# Changing a nanobody against the TRIP12 HECT domain

The target is the HECT domain of the rat E3 ubiquitin-protein ligase TRIP12: PDHGYTHDSRAVKFLFEILSSFDNEQQRLFLQFVTGSPRLPVGGFRSLNPPLTIVRKTFESTENPDDFLPSVMTCVNYLKLPDYSSIEIMRDKLLIAAREGQQSFHLS

The starting nanobody, numbered sequentially along its chain, is: EVQLVESGGGVVQPGGSLRLSCAASGFTFRFYAMYWYRQAAGIERELIASISLDGSTDYVDSVKGRFTISRDNSENTMYLQMNSLRAEDTGLYYCTAKLIIVIGGSPPEPDEYWGQGTLVTVSS

All structures here are computer models, and every effect on binding is predicted from them rather than measured.

Round 1. The binder's isoleucine 100, in the CDR3 loop, changes to valine. The modelled interaction gets much weaker. In the starting design, which remains the parent sequence, Ile100 rests against target Phe45 and Arg46 and forms a backbone hydrogen bond with target Leu52. Valine is just one carbon smaller, yet the nanobody can no longer be placed reliably, suggesting that side-chain reach matters here.

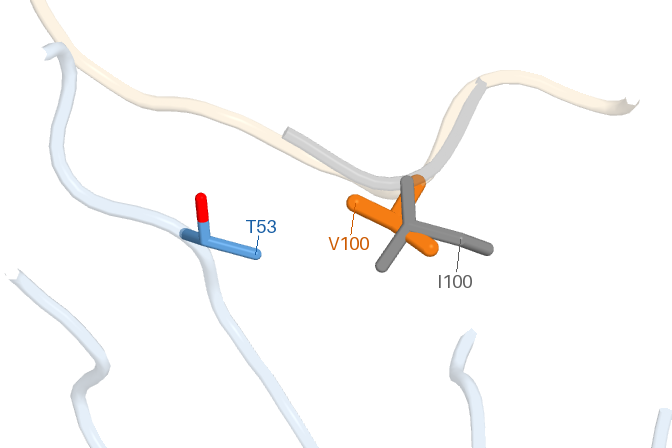
Isoleucine 100 to valine near target Thr53, with the old binder overlaid on the new pose, the old side chain gray, the new one orange and the target blue. The close-ups each come from a single predicted structure, whose polar contacts are dashed; the text counts only contacts that most of the models share.

Round 2. Phenylalanine 31 changes to histidine in CDR1, and isoleucine 103 to tyrosine in CDR3. The pair comes out far behind in the prediction. The parent's Phe31 touches target His7 and Phe16, while Ile103 nestles among target Tyr5, Thr6, His7, Val12 and Ile54. Added polarity or bulk may suit these sites poorly, but the variant has no dependable pose to inspect.

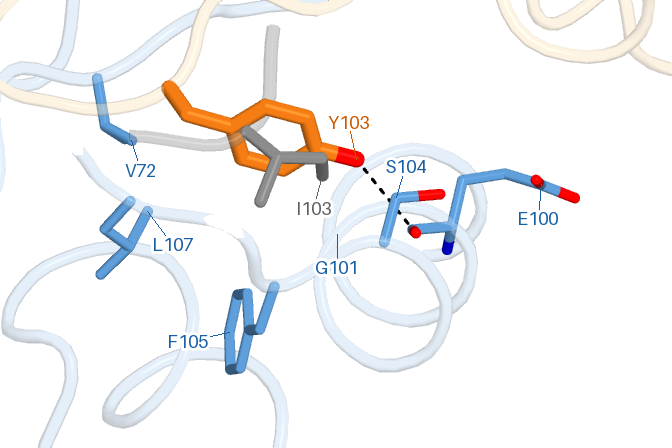
Isoleucine 103 to tyrosine, with the old binder overlaid on the new pose, near target Val72, Glu100, Phe105 and Leu107.

Round 3. Serine 52 changes to isoleucine in CDR2, along with isoleucine 100 to leucine and isoleucine 101 to phenylalanine. This design is expected to be a weaker binder. Binder positions 52 and 100 now both touch target Phe45 and let go of Arg46, while the new Phe101 reaches target Phe16, Leu19 and Leu52. Despite further gains nearby, CDR1 loosens: Thr28 loses target His7, and Arg30 loses target Phe16. Those losses may outweigh the added packing.

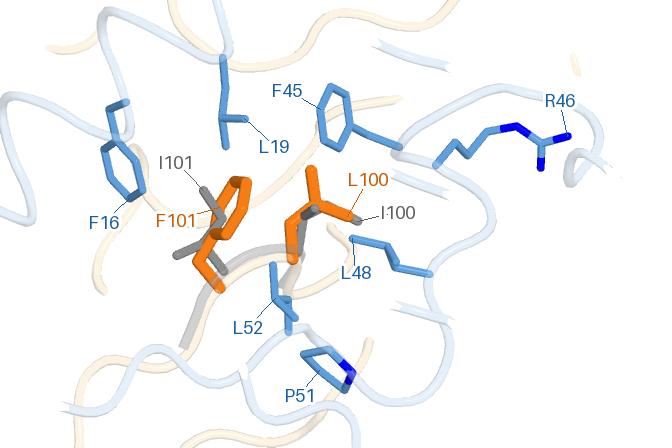
Isoleucine 100 to leucine and isoleucine 101 to phenylalanine, among target Phe16, Leu19, Phe45, Arg46 and Leu52.

Round 4. Phenylalanine 31 changes to tyrosine on its own, and the modelled interaction becomes far weaker. The ring that lies against target His7 and Phe16 gains only a hydroxyl group, but the complex loses its well-defined arrangement. The site may lack either room for that group or a hydrogen-bonding partner to compensate for burying it.

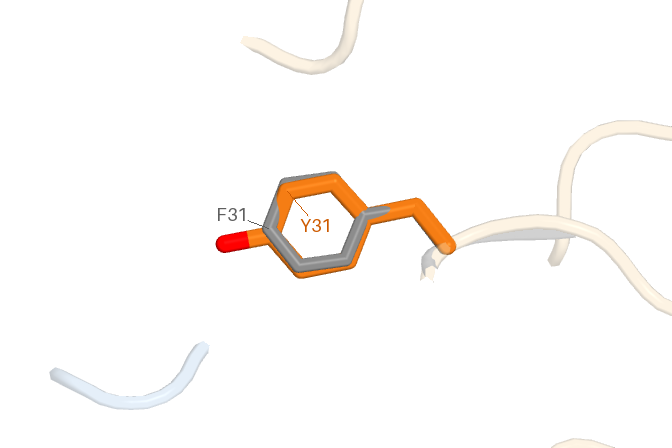
Phenylalanine 31 to tyrosine, with the old binder overlaid on the new pose and no target residue near enough to draw.

Round 5. Changing valine 102 to glycine puts the design far behind in the prediction. The binder's Val102 leans on target Pro51 and Thr53, while its backbone pairs with that of target Leu52 and Ile54. With glycine, no convincing pose emerges. Removing the side chain makes a backbone more flexible, which probably makes this strand pairing harder to hold.

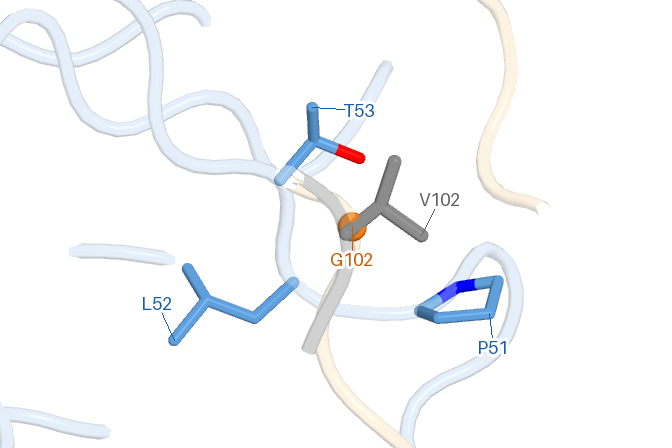
Valine 102 to glycine, beside target Pro51, Leu52 and Thr53.

Round 6. Within CDR3, lysine 98 changes to alanine and isoleucine 100 to serine. A much weaker binder is expected, and its position on the target is uncertain. The parent's Lys98 only grazes target Arg46 and Leu48, whereas Ile100 sits against target Phe45 and Arg46. Trouble from a small, polar serine would fit round 1, though the changes are not separated here.

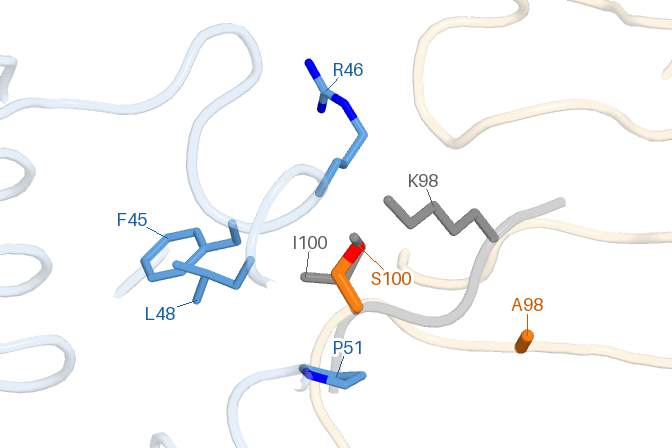
Isoleucine 100 to serine and lysine 98 to alanine, with target Phe45, Arg46, Leu48 and Pro51.

Round 7. This round combines phenylalanine 31 to threonine, leucine 99 to proline and glutamate 112 to aspartate. The modelled interaction weakens sharply, leaving no trustworthy pose. In the parent's CDR3, Leu99 just brushes target Pro51 and Glu112 has no lasting target contact. Threonine removes the ring that meets target His7 and Phe16, and proline could distort the loop just before its paired stretch.

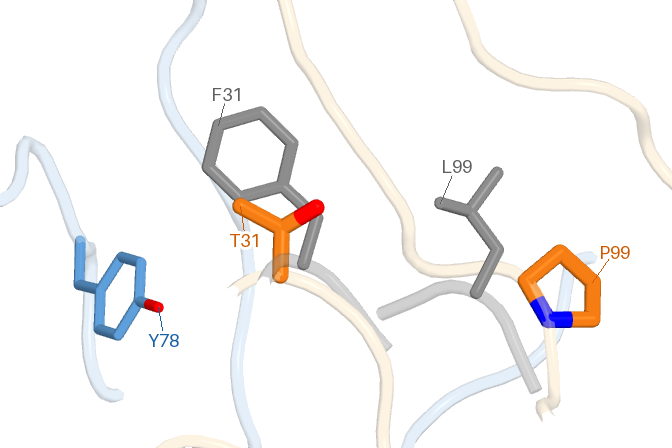
Phenylalanine 31 to threonine and leucine 99 to proline, with the old binder overlaid on the new pose, near target Tyr78.

Round 8. Arginine 30 changes to tryptophan in CDR1, and valine 102 to asparagine. The design comes out ahead in the prediction and becomes the parent sequence. Trp30 gives up arginine's hydrogen bond to the target's His7 backbone but lies against target Phe16 and Ser20. Asn102 keeps the backbone pairing without valine's packing. Elsewhere, binder Phe31, Leu53 and Ile101 gain contacts with target Val12, Ser20 and Ile54, respectively. Broader packing may explain the gain, which belongs to the changes jointly.

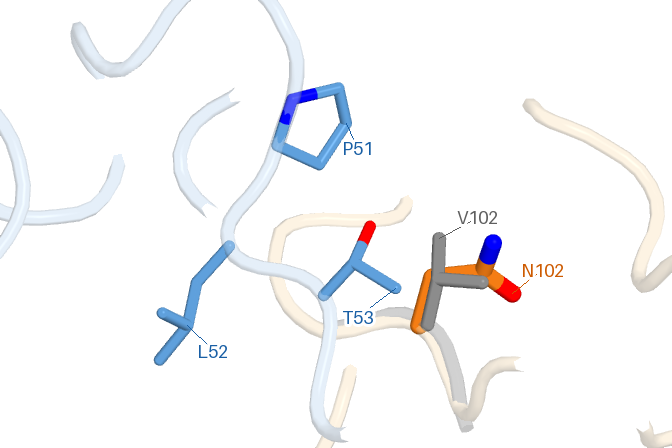
Valine 102 to asparagine, beside target Pro51, Leu52 and Thr53.

Round 9. Tryptophan 30 goes back to arginine, and isoleucine 100 changes to valine. The result is expected to be a far weaker binder than the new parent sequence. It gives up the tryptophan ring on target Phe16 and Ser20 and shortens the side chain on target Phe45. As in round 1, a design carrying Val100 finds no reliable placement.

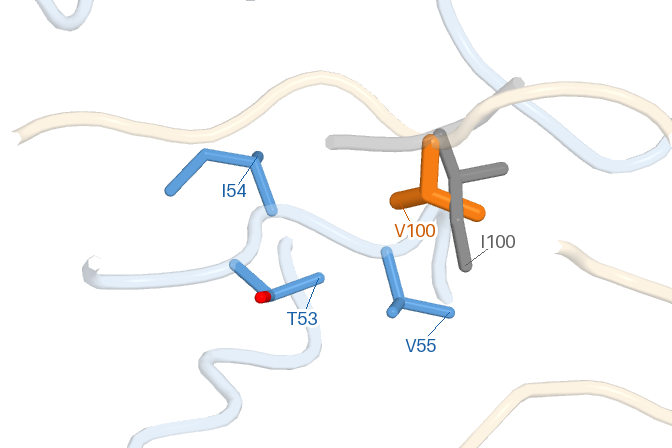
Isoleucine 100 to valine, with the old binder overlaid on the new pose, near target Thr53, Ile54 and Val55.

Round 10. The changes are tryptophan 30 to arginine, phenylalanine 31 to threonine and asparagine 102 to valine. In the prediction, this falls far behind. The reversions leave the starting sequence with Thr31 as its only difference, so that change alone is enough to unsettle the starting pose. Threonine probably cannot replace a ring that, in the parent, spans target His7, Val12 and Phe16.

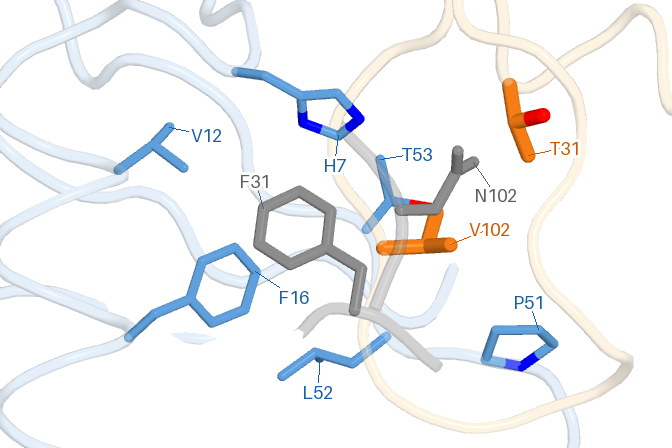
Asparagine 102 to valine and phenylalanine 31 to threonine, with target His7, Val12, Phe16, Pro51 and Thr53.

Round 11. In CDR1, threonine 28 changes to leucine and phenylalanine 31 to asparagine. The modelled interaction gets much weaker, with no clear binding arrangement. The parent's Thr28 makes only glancing contact with target His7, so losing the binder's Phe31 ring is the likelier cause, in line with the earlier replacements there.

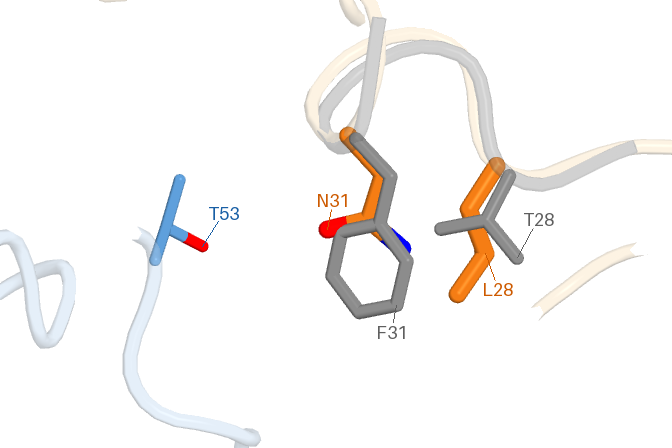
Phenylalanine 31 to asparagine and threonine 28 to leucine, with the old binder overlaid on the new pose, near target Thr53.

Round 12. Serine 52 changes to isoleucine, isoleucine 101 to phenylalanine and asparagine 102 to arginine. The modelled interaction gets stronger, and all three enter the parent sequence. Ile52 adds target Phe45 to its contact with Arg46. Phe101 extends beyond target Leu52 and Ile54 to Leu19, Phe45 and Leu48, a hydrophobic patch that should suit a larger ring. Arg102 keeps the backbone pairing and lies along target Pro51 and Thr53. Ile52 and Phe101 also appear in round 3, so that setback may reflect Leu100 or the different residues at binder positions 30 and 102.

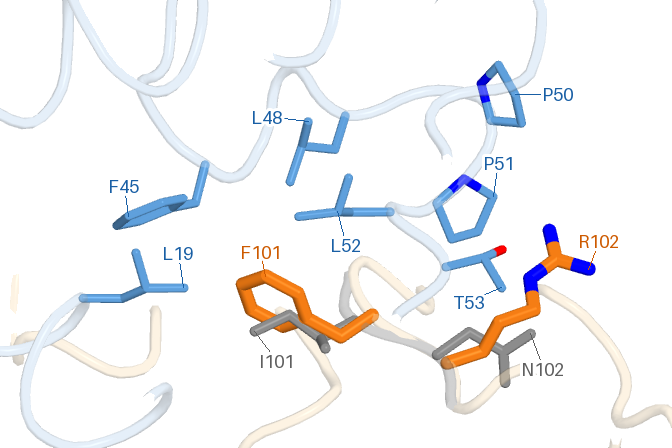
Isoleucine 101 to phenylalanine and asparagine 102 to arginine, among target Leu19, Phe45, Leu48, Pro51, Leu52 and Thr53.

Round 13. Threonine 28 changes to glutamine, serine 56 to glutamate in CDR2, and isoleucine 100 to tyrosine. Together they come out far behind in the prediction. Gln28 still touches target His7, and Tyr100 meets target Phe45 with its backbone bond intact. Glu56 keeps a backbone hydrogen bond to target Arg46 but loses serine's side-chain bond. Binder Ser50 and Asp54 also lose hydrogen bonds, to target Arg46 and Gln27 respectively, so the bulkier residues may be displacing CDR2.

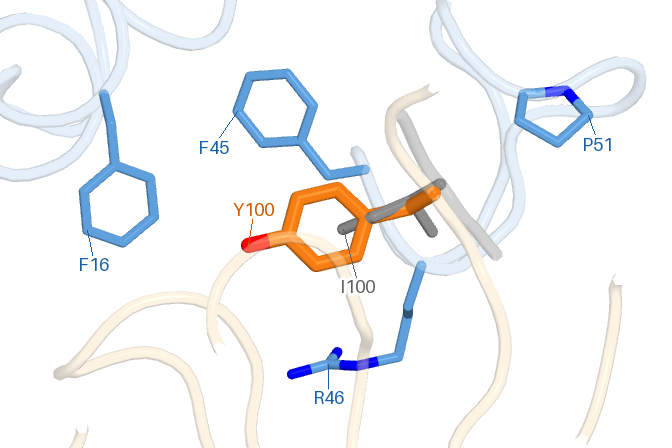
Isoleucine 100 to tyrosine, with target Phe16, Phe45, Arg46 and Pro51.

Round 14. Threonine 57 changes to aspartate in CDR2, and arginine 102 to tyrosine. The prediction is for a weaker binder. Position 57 hardly reaches target Arg46 before or after, so the negative charge gains no steady salt bridge. Tyr102 retains the backbone pairing and target Thr53 but loses Pro51, and binder Thr28 slips off target His7. Since binder Phe31 and Phe101 also gain target Phe16, the contacts do not clearly explain the decline.

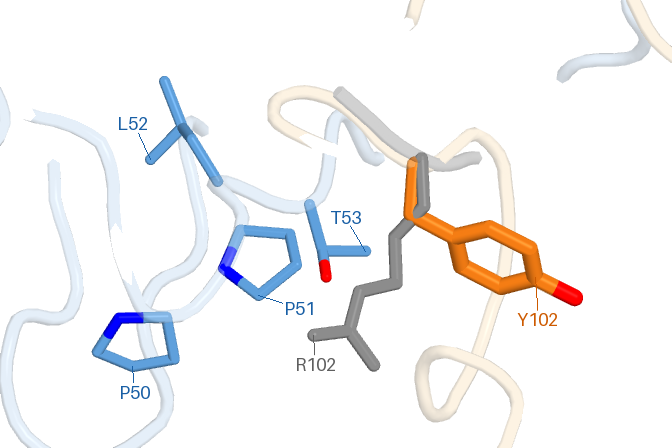
Arginine 102 to tyrosine, beside target Pro50, Pro51, Leu52 and Thr53.

Round 15. Tryptophan 30 changes to arginine, phenylalanine 31 to arginine and arginine 102 to glycine. The modelled interaction is far weaker, and the pose becomes uncertain. Charged side chains replace rings that together cover target His7, Val12 and Phe16, while glycine removes the side chain on target Pro51 and Thr53. Earlier rounds suggest that either loss could be costly.

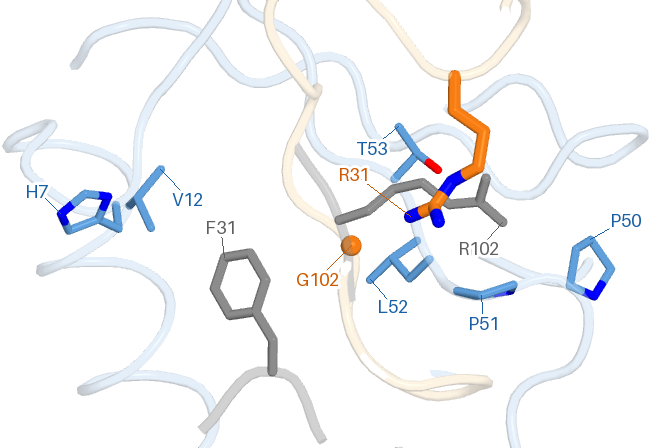
Arginine 102 to glycine and phenylalanine 31 to arginine, with target His7, Val12, Pro51 and Thr53.

Round 16. Serine 56 changes to isoleucine. This design is expected to be a stronger binder and takes over as the parent sequence. Position 56 trades its hydrogen bonds to target Arg46 for packing against target Phe45, which binder Leu53 leaves. Binder Tyr35 now meets target Arg46, Phe31 regains target Phe16, and Asp54 swaps its bond to target Gln27 for a backbone hydrogen bond with Ser20. As the only change, Ile56 earns the credit, probably because a nonpolar side chain suits the Phe45 ring.

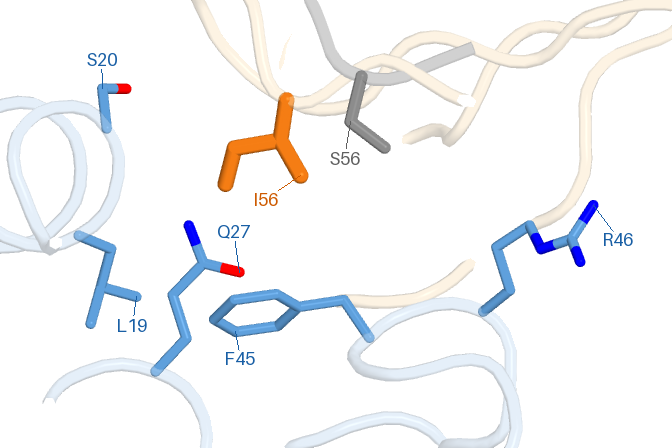
Serine 56 to isoleucine, with target Leu19, Ser20, Gln27, Phe45 and Arg46.

Round 17. Tryptophan 30 changes to isoleucine, and aspartate 54 to glutamate in CDR2. The design comes out about level in the prediction, so the parent sequence stays. Ile30 still touches target Phe16, and Glu54 rests against target Ser20 in place of the backbone hydrogen bond. Among other shifts, binder Arg102 gains a hydrogen bond to target Thr53 while Ile103 loses target His7. The gains and losses appear to cancel.

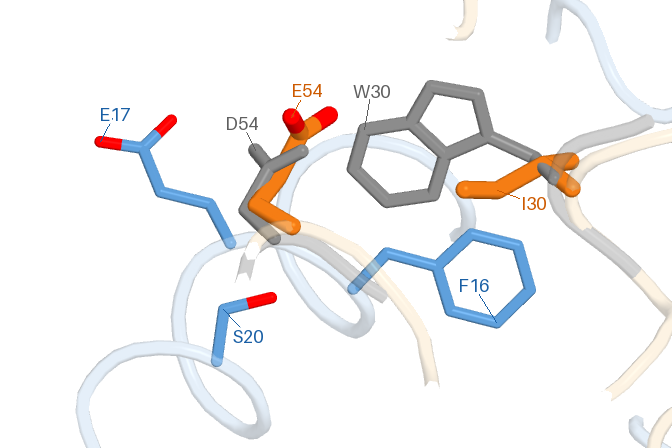
Tryptophan 30 to isoleucine and aspartate 54 to glutamate, with target Phe16, Glu17 and Ser20.

The best design overall comes from round 16 and is far ahead of the start in the prediction. Its sequence is: EVQLVESGGGVVQPGGSLRLSCAASGFTFWFYAMYWYRQAAGIERELIASIILDGITDYVDSVKGRFTISRDNSENTMYLQMNSLRAEDTGLYYCTAKLIFRIGGSPPEPDEYWGQGTLVTVSS

It carries arginine 30 to tryptophan, serine 52 to isoleucine, serine 56 to isoleucine, isoleucine 101 to phenylalanine and valine 102 to arginine, and its interface is modelled with confidence.

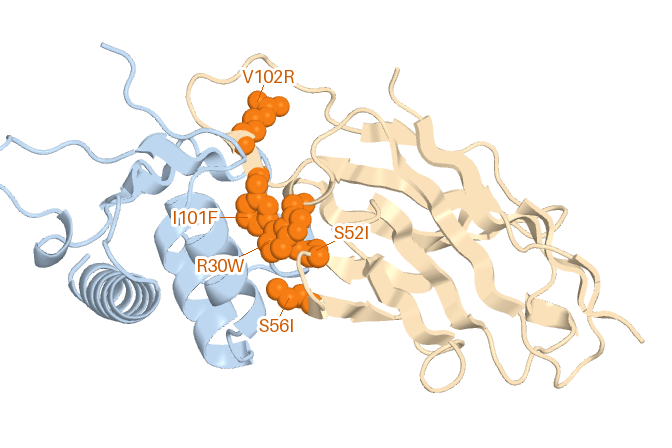
The whole final complex, with the target pale blue, the binder pale orange and the side chains that differ from the start as orange spheres.

So what does this target want? The predictions favor a CDR3 whose backbone, at positions 100, 102 and 104, pairs with the target strand at Leu52 and Ile54. Along that stretch they favor isoleucine at 100, phenylalanine at 101 among target Phe16, Leu19, Phe45 and Leu52, and isoleucine at 103 between the target's Tyr5 to His7 loop, Val12 and Ile54. Binder position 102 accepts valine, asparagine or arginine, with the final arginine lying along target Pro51 and Thr53.

In the other loops, the predictions favor mostly nonpolar contacts. Binder Phe31 covers target His7 and Phe16, and a hydrophobic residue at 30, tryptophan or perhaps isoleucine, joins it on Phe16. Isoleucines at binder positions 52 and 56 cover target Phe45, while the neighboring target Arg46 lies against binder Tyr35 and Ile52 and forms a salt bridge with binder Asp58.

The predictions argue most clearly against replacing binder Phe31, even with tyrosine, shortening Ile100, or putting glycine at 102. Leucine or tyrosine at 100, proline at 99 and tyrosine at 102 or 103 also appear in designs predicted to be weaker, but only alongside other changes, so the case against them is less certain.